# Reading a Mixed Interface: Single Substitutions on a Helical Minibinder

The target is a cyclase from Novosphingobium; the sequence shown may be one domain of it. The binder is a 65-residue minibinder with three helices.

Target sequence: MTPAFEKDDAPVTSSRDIEPDRELFAETVTIARSAGELYAFWRDPNNVALLVGPMASIVPLEDDRVRWTIIGPTGAAATWVSAISEDRTGSTLFWQSEQGGDVESGGRIDFLDGGLRGAVVRVTLAFTLSARSLGRIMTSHLNRQVRAHVRRILRSFKQMMEAHEIATAARHRRLLNNPSQ

Starting binder sequence: SSFSERLRFYSEMFIVGKKEENGGKPVDPEEALKEHSKEMAKLLKTEEDKKEFKRIFEEVLKELN

Modelled complex:
Amino acid sequence: MTPAFEKDDAPVTSSRDIEPDRELFAETVTIARSAGELYAFWRDPNNVALLVGPMASIVPLEDDRVRWTIIGPTGAAATWVSAISEDRTGSTLFWQSEQGGDVESGGRIDFLDGGLRGAVVRVTLAFTLSARSLGRIMTSHLNRQVRAHVRRILRSFKQMMEAHEIATAARHRRLLNNPSQ
Amino acid sequence: SSFSERLRFYSEMFIVGKKEENGGKPVDPEEALKEHSKEMAKLLKTEEDKKEFKRIFEEVLKELN
Repeated sequence: MTPAFEKDDAPVTSSRDIEPDRELFAETVTIARSAGELYAFWRDPNNVALLVGPMASIVPLEDDRVRWTIIGPTGAAATWVSAISEDRTGSTLFWQSEQGGDVESGGRIDFLDGGLRGAVVRVTLAFTLSARSLGRIMTSHLNRQVRAHVRRILRSFKQMMEAHEIATAARHRRLLNNPSQ
Repeated sequence: SSFSERLRFYSEMFIVGKKEENGGKPVDPEEALKEHSKEMAKLLKTEEDKKEFKRIFEEVLKELN
């Protein structure tokens, strides 16, 4: 008996009048680095650009703005610009999309101290196409694509920071052995 | 993005999403075009827009269906 062969269609007790705009989701990862280090990495858009891909990209702009691109399976692109809307130094970054792009998006990334095991990184995101009267099928597929991209980004972030952790630990040992600087 | 690039992106999303609902099976081209056209109607203001939309949708179907 496997759940993969059953349709589990739990009843929805609310109206079928669909909330129009944005699905809110959250993704988390635990990374063996301090919350402060992880925040500092994310605060610089050039660093975040290293995490994105395949089929998506970030181009940093002036004033800590970024241009996002998502590329579909035949090469068509959706683009939009996001800016930091609030910065809680060391702990949380909030962003909001600017008007005029293909996508409306807002969210936050939290860097939560996890003690000796490192930090928990949580991305919370609301996302929709700017042409909001589009049907359920496109909206549902877009949301799955965006969520998959976010998971991939966080997985890449973990891999990069934990590999860098080994190099950083070696650098700290060198500094401890040579305390003149 | 350009208007043509948006039309292609929306067509990709519709076709992949419809196939997912369809258990991964190809969609019926005529029924899919009719359904997607109805959803896109607000964006298709001229006969040239409608012609370009149909061309692009058929291209995306050929690649993804």

The site poses a two-part chemical problem. One part is strand and loop: target residues G72, P73, T74, G75, A76, A77 and A78 offer small side chains and exposed backbone, with the acid D102 nearby. The other part is helical: L134, M138, H141 and L142 offer greasy and aromatic surface, edged by the polar R144 and Q145. A binder must satisfy backbone polarity on one side and cover nonpolar surface on the other, mostly from a single helix.

In the starting design, helix 1 does most of this work. E5 and E12 hydrogen-bond to strand and loop backbone, F9 and M13 cover nonpolar surface, and R6 and E20 form salt bridges. Helices 2 and 3 add contacts at the edges.

Both the structures and the binding outcomes here come from computation, not experiment, and whether any of these designs truly binds is unknown. Each trial alters the template, meaning the best design so far.

## Trial 1: M13→D with E39→S

M13→D together with E39→S is likely a setback, and a large one; the template stays. In the template, M13 sits mid-helix 1 against target residues L129, M138, H141 and L142, while E39 on helix 2 lies against G135 and M138. The double variant gives no reliable predicted placement, so its new contacts cannot be read. A plausible reason is that aspartate puts a charge where the target offers mostly nonpolar surface. The share owed to E39→S is unknown.

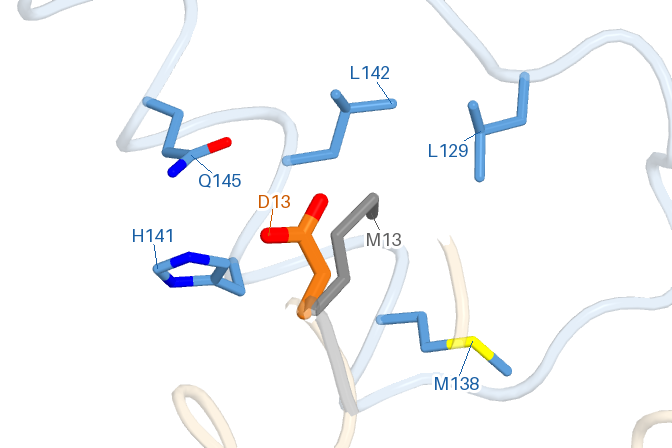
M13→D laid onto the earlier design's pose, with the old side chain gray, the new one orange, and target residues L129, M138, H141, L142 and Q145 blue. Each close-up shows one of several predicted models, with close polar atoms joined by dashes; a bond that most other predictions lack is treated as absent in the text.

## Trial 2: L43→Y with L64→I

Following L43→Y and L64→I, this binder is predicted to bind the target less tightly, so the template is unchanged. L43, on helix 2, only grazes target residue A131. Tyrosine there makes fuller contact with A131 and hydrogen-bonds to the backbone of R132 and S133. On helix 3, L64 touches P73 and T74, and isoleucine keeps only P73. The lost T74 contact may matter, but the gains at 43 point the other way, and the contacts do not settle the result.

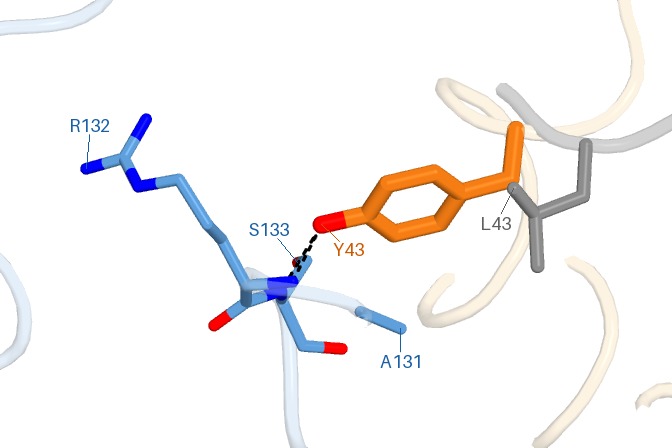
L43→Y, with target residues A131, R132 and S133.

## Trial 3: F9→A with E39→M

Checked F9→A plus E39→M in silico; the pair looks like a severe binder downgrade, and the template is kept. F9 lies on helix 1, its ring against target residues I70, A76 and A78. E39 again starts out against G135 and M138. The model cannot place this variant with confidence. Alanine removes nearly all of the phenylalanine's nonpolar surface, which probably hurts, though E39→M changed at the same time and could contribute.

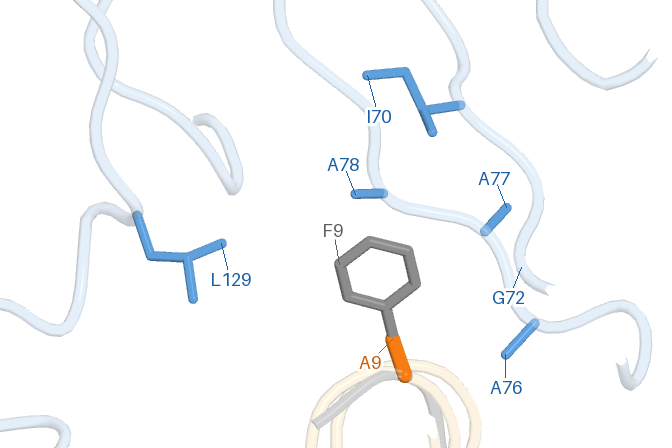
F9→A laid onto the earlier design's pose, with target residues I70, G72, A76, A77, A78 and L129.

## Trial 4: S1→P

S1→P is likely a setback, again a large one, and is not carried forward. S1 sits in the loop before helix 1, where it hydrogen-bonds to the backbone of target residue A77 and to D102. Proline merely rests against D102. Contacts elsewhere thin out too: E5 loses A77, E21 loses I137 and E39 loses M138. The likely reason is that proline's side chain has no polar group to replace serine's hydroxyl.

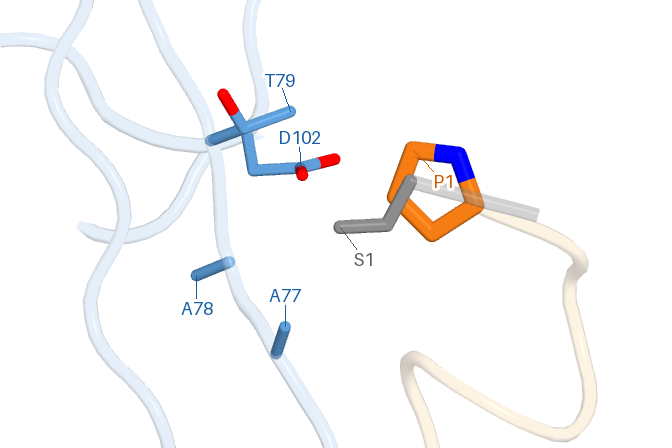
S1→P, with target residues A77, A78, T79 and D102.

## Trial 5: E20→D

Following E20→D, the binder is expected to bind the target less tightly, and the template stands. E20, toward the end of helix 1, hydrogen-bonds to target residue H141 and forms a salt bridge with R144. Aspartate carries the same charge and keeps the salt bridge, but the H141 hydrogen bond disappears. Aspartate is one carbon shorter, which may be why it cannot serve both partners.

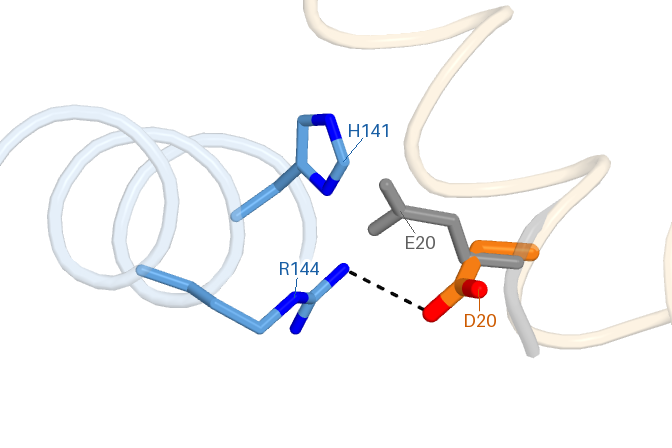
E20→D, with target residues H141 and R144.

## Trial 6: E5→F with R6→Y

Checked E5→F and R6→Y in silico; together they look like a major binder downgrade, so neither is adopted. Both residues lie at the start of helix 1. E5 rests on target residues A76 and A77 and hydrogen-bonds to the A77 backbone; R6 pairs its positive charge with D102. The variant's predicted position is too uncertain to interpret. Both replacements are uncharged aromatics, so the loss of polar and ionic partners is a reasonable suspect, though the two effects cannot be separated.

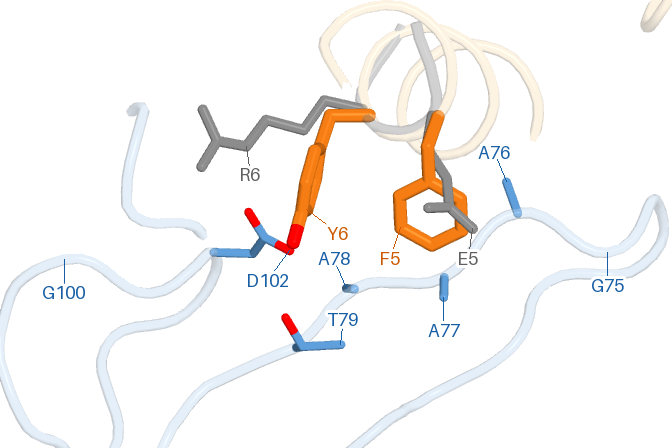
E5→F and R6→Y laid onto the earlier design's pose, with target residues G75, A76, A77, A78, T79, G100 and D102.

## Trial 7: R8→F with L43→V

R8→F combined with L43→V is likely a setback of large size; the template remains. R8, on helix 1, lies against the small target residue A76, and L43 makes only slight contact with A131. With both changed, no trustworthy complex emerges. A rigid aromatic ring may suit the ground beside A76 poorly, but trimming leucine to valine could also contribute, and nothing here divides the blame.

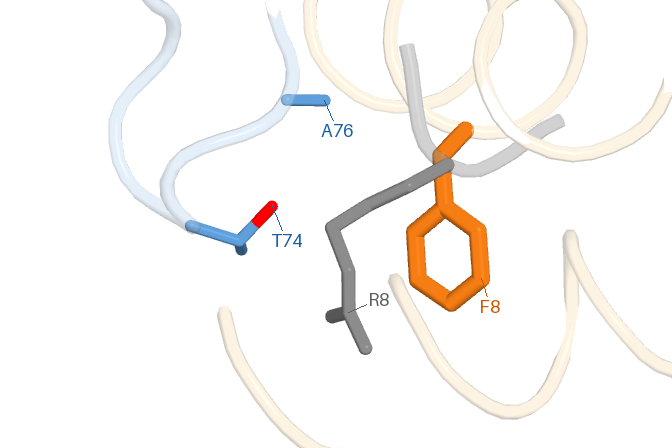
R8→F, with target residues T74 and A76.

## Trial 8: R8→M with E39→T

Following R8→M and E39→T, this binder is predicted to bind the target more tightly, and it becomes the new template. M8 still lies against target residue A76, as R8 did. On helix 2, T39 keeps M138 and exchanges G135 for L134. Both substitutions remove a charge from positions whose listed contacts are nonpolar or small, which may help. The two arrived together, so neither can claim the gain.

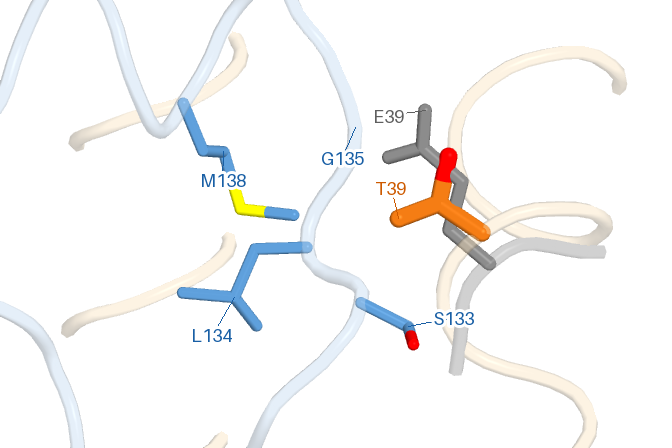
E39→T, with target residues S133, L134, G135 and M138.

## Trial 9: E20→K

Checked E20→K in silico; it looks like a drastic binder downgrade, and the template from trial 8 stays. There, E20 holds target residues H141 and R144. With lysine, the whole predicted pose changes: K20 now hydrogen-bonds to the backbone of I84 and lies against S85, away from its old partners. The likely cause is charge, since a positive lysine would repel the positive R144 that glutamate attracted.

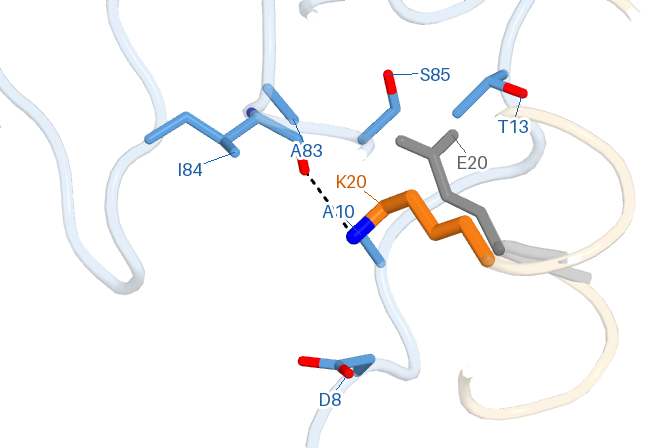
E20→K, with the old binder laid onto the new pose and target residues D8, A10, T13, A83, I84 and S85.

## Trial 10: S1→F

S1→F is likely a setback, and a large one; the template does not change. In this template, S1 hydrogen-bonds through its side chain to the backbone of target residue A77, and to D102 through its own backbone as well. The phenylalanine variant yields no dependable pose. Phenylalanine is large and has no polar group in its side chain, so it probably cannot replace serine's hydrogen bonds.

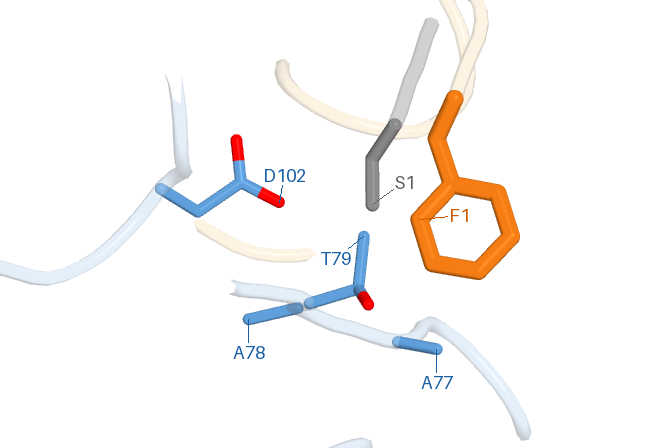
S1→F, with target residues A77, A78, T79 and D102.

## Trial 11: E35→L

Following E35→L, the binder is modelled to bind the target less tightly, so glutamate stays. E35 is on helix 2, at the fringe of the interface, where it has only marginal contact with target residue I137. Leucine has the same marginal contact. One might expect a greasy side chain to gain from a greasy neighbor, but no such gain appears, and the contacts do not explain the loss.

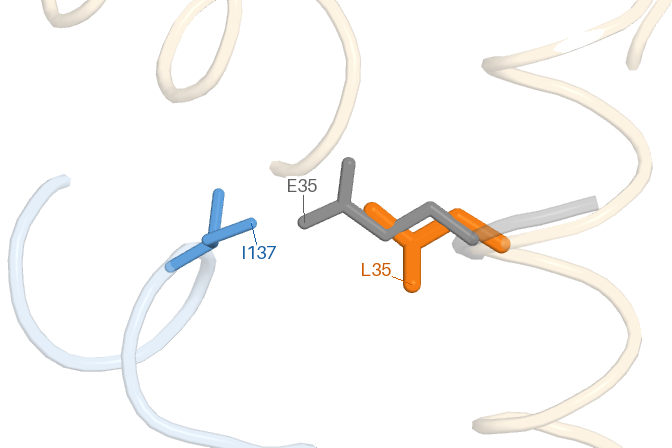
E35→L, with target residue I137.

## Trial 12: E35→D with L64→M

Checked E35→D and L64→M in silico; the pair looks like a large binder downgrade, and the template holds. D35 loses even the faint touch on target residue I137. M64, on helix 3, still covers P73 and T74 as leucine did. The notable loss is at a residue nobody changed: E5 no longer contacts A76 or hydrogen-bonds to the A77 backbone. That probably accounts for part of the drop, but which substitution causes it is unclear.

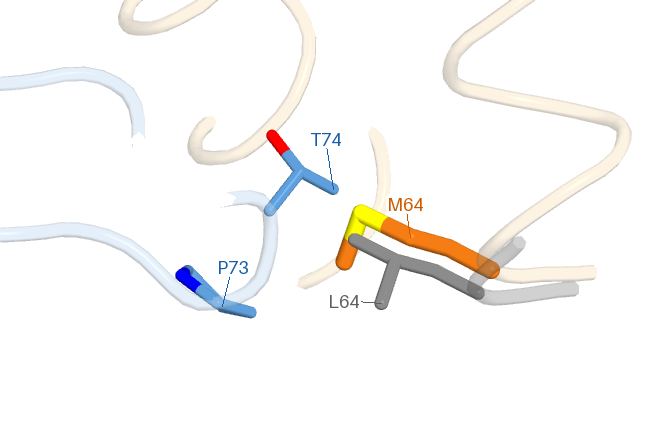
L64→M, with target residues P73 and T74.

## Trial 13: V60→F

V60→F is likely a setback, and a large one, so valine is retained. V60, on helix 3, just reaches target residue T74. Phenylalanine makes fuller contact there, yet E5 loses its hydrogen bond to the A77 backbone and L64 loses P73. The bulkier ring may disturb its neighbors, costing more than it adds. A local gain can be a poor trade.

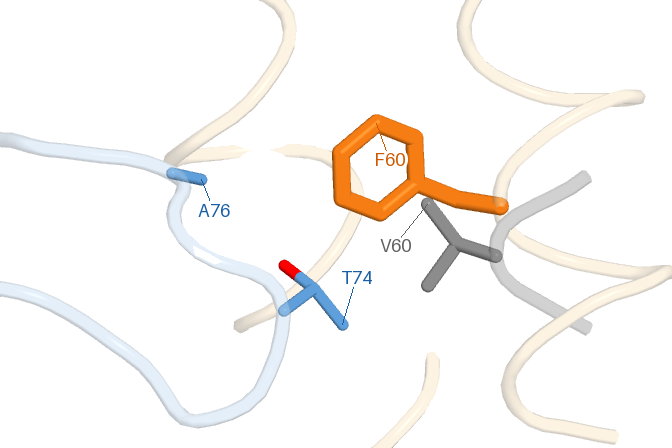
V60→F, with target residues T74 and A76.

## Trial 14: M13→V

Following M13→V, this binder is predicted to bind the target more tightly, and it replaces the template. V13 keeps target residues M138, H141 and L142 but gives up L129, and its own backbone now hydrogen-bonds to Q145. Around it, F9 picks up L129, V16 trades H141 for Q145, and K42 gains S133; Y10 loses A131 and F14 loses I137. Valine is smaller but still nonpolar, which may let the helix settle into this rearranged set of contacts.

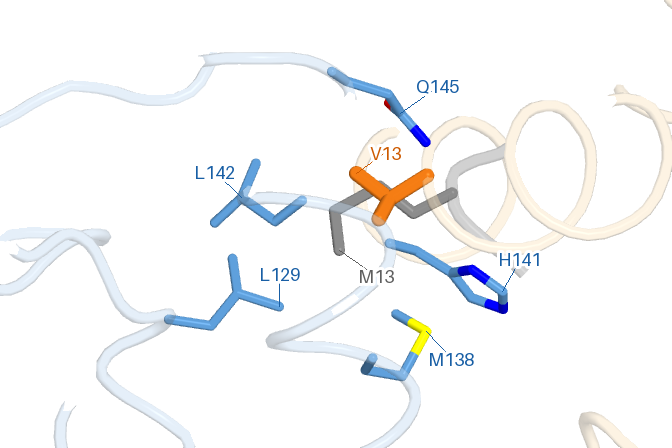
M13→V, with target residues L129, M138, H141, L142 and Q145.

## Trial 15: E5→I

Checked E5→I in silico; it looks like a severe binder downgrade, and the template from trial 14 is kept. E5 touches target residues A76 and A77 and hydrogen-bonds to the A77 backbone. The isoleucine variant has no pose worth reading. Isoleucine can offer nonpolar contact but no side-chain hydrogen bond, so the lost polar partner is the likely reason. Here, unlike in trial 6, position 5 changes alone.

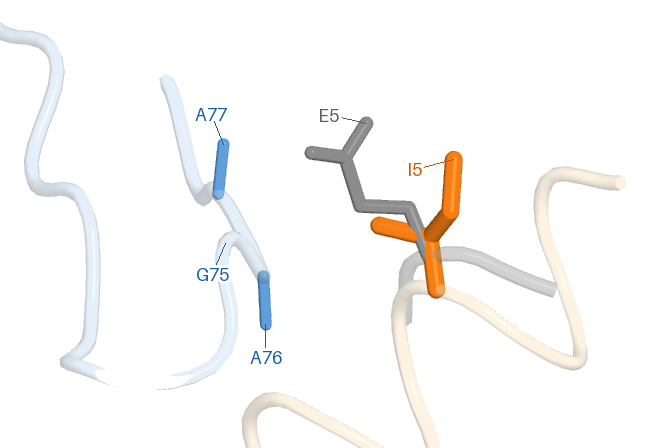
E5→I, with target residues G75, A76 and A77.

## Trial 16: E20→K with L64→H

E20→K together with L64→H is likely a setback, and a large one; the template stays. E20 now has a salt bridge with target residue R144 alone, and L64 covers P73 and T74. The model finds no convincing placement for the variant. Lysine's charge again clashes with that of R144, a probable cause, while the effect of the more polar histidine cannot be isolated.

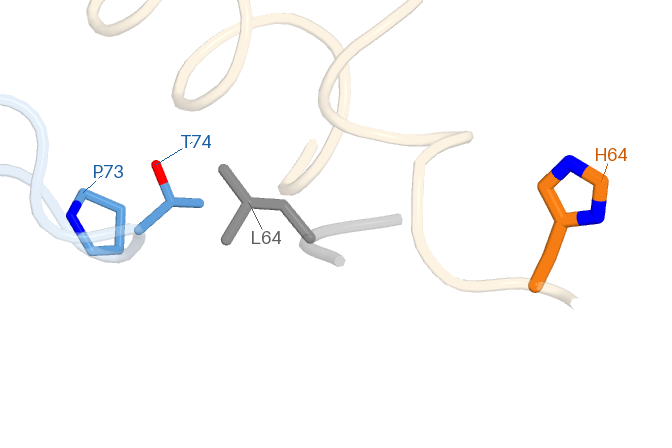
L64→H laid onto the earlier design's pose, with target residues P73 and T74.

## Trial 17: E12→Y with K42→Q

Following E12→Y and K42→Q, the binder is predicted to bind the target much less tightly, so neither is kept. E12, on helix 1, touches target residues G72, P73 and T74, and hydrogen-bonds to the backbone of T74 and A76 and to T74 itself. K42, on helix 2, touches S133. The variant has no settled predicted pose. Tyrosine's bulky ring probably cannot reproduce glutamate's compact network, though K42→Q may also play a part.

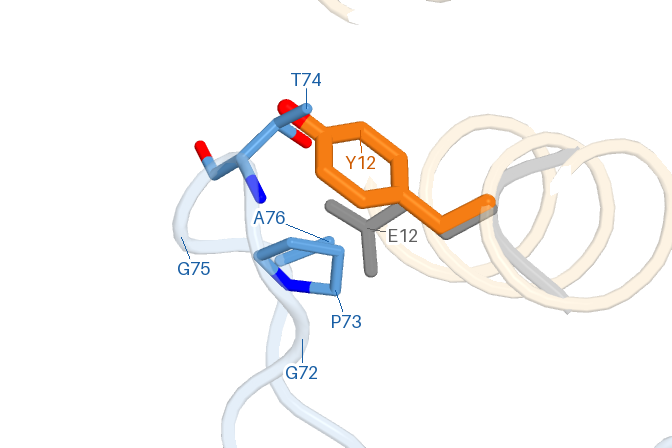
E12→Y laid onto the earlier design's pose, with target residues G72, P73, T74, G75 and A76.

## The best design

The best design is the template from trial 14. It differs from the start by R8→M, E39→T and M13→V, and is predicted to bind far more tightly than the start, with a confidently modelled interface.

Final binder sequence: SSFSERLMFYSEVFIVGKKEENGGKPVDPEEALKEHSKTMAKLLKTEEDKKEFKRIFEEVLKELN

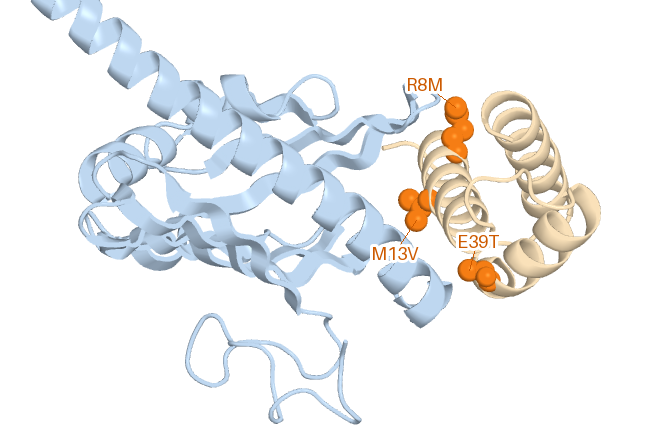
The whole final complex, with the target pale blue, the binder pale orange, and the side chains that differ from the start as orange spheres.

## What this target wants from a binder

The predictions favor small or acidic hydrogen-bonding side chains along the strand and loop. Serine at position 1 serves A77 and D102, and both proline and phenylalanine fare far worse there. Glutamate at 5 serves the A77 backbone; isoleucine alone fails badly. Glutamate at 12 looks equally central, though its only test was paired with K42→Q.

Near R144, position 20 favors a negative charge with glutamate's length: aspartate is worse, lysine far worse. Arginine at 6 suits the acid D102, but its only replacement came alongside a change at 5.

Facing M138, H141 and L142, position 13 favors a nonpolar side chain, with valine predicted better than methionine. Aspartate failed there, in a paired trial. Phenylalanine at 9 and leucine at 64 cover nonpolar surface, but their replacements were all tested in pairs, so the case for each is suggestive. Methionine at 8 and threonine at 39 are supported only as a pair.

What to avoid is reversed charge beside R144, greasy replacements for the hydrogen-bonding residues at 1 and 5, and added bulk at 60. A new contact is no guarantee of a better design: judge each substitution by what the rest of the interface keeps.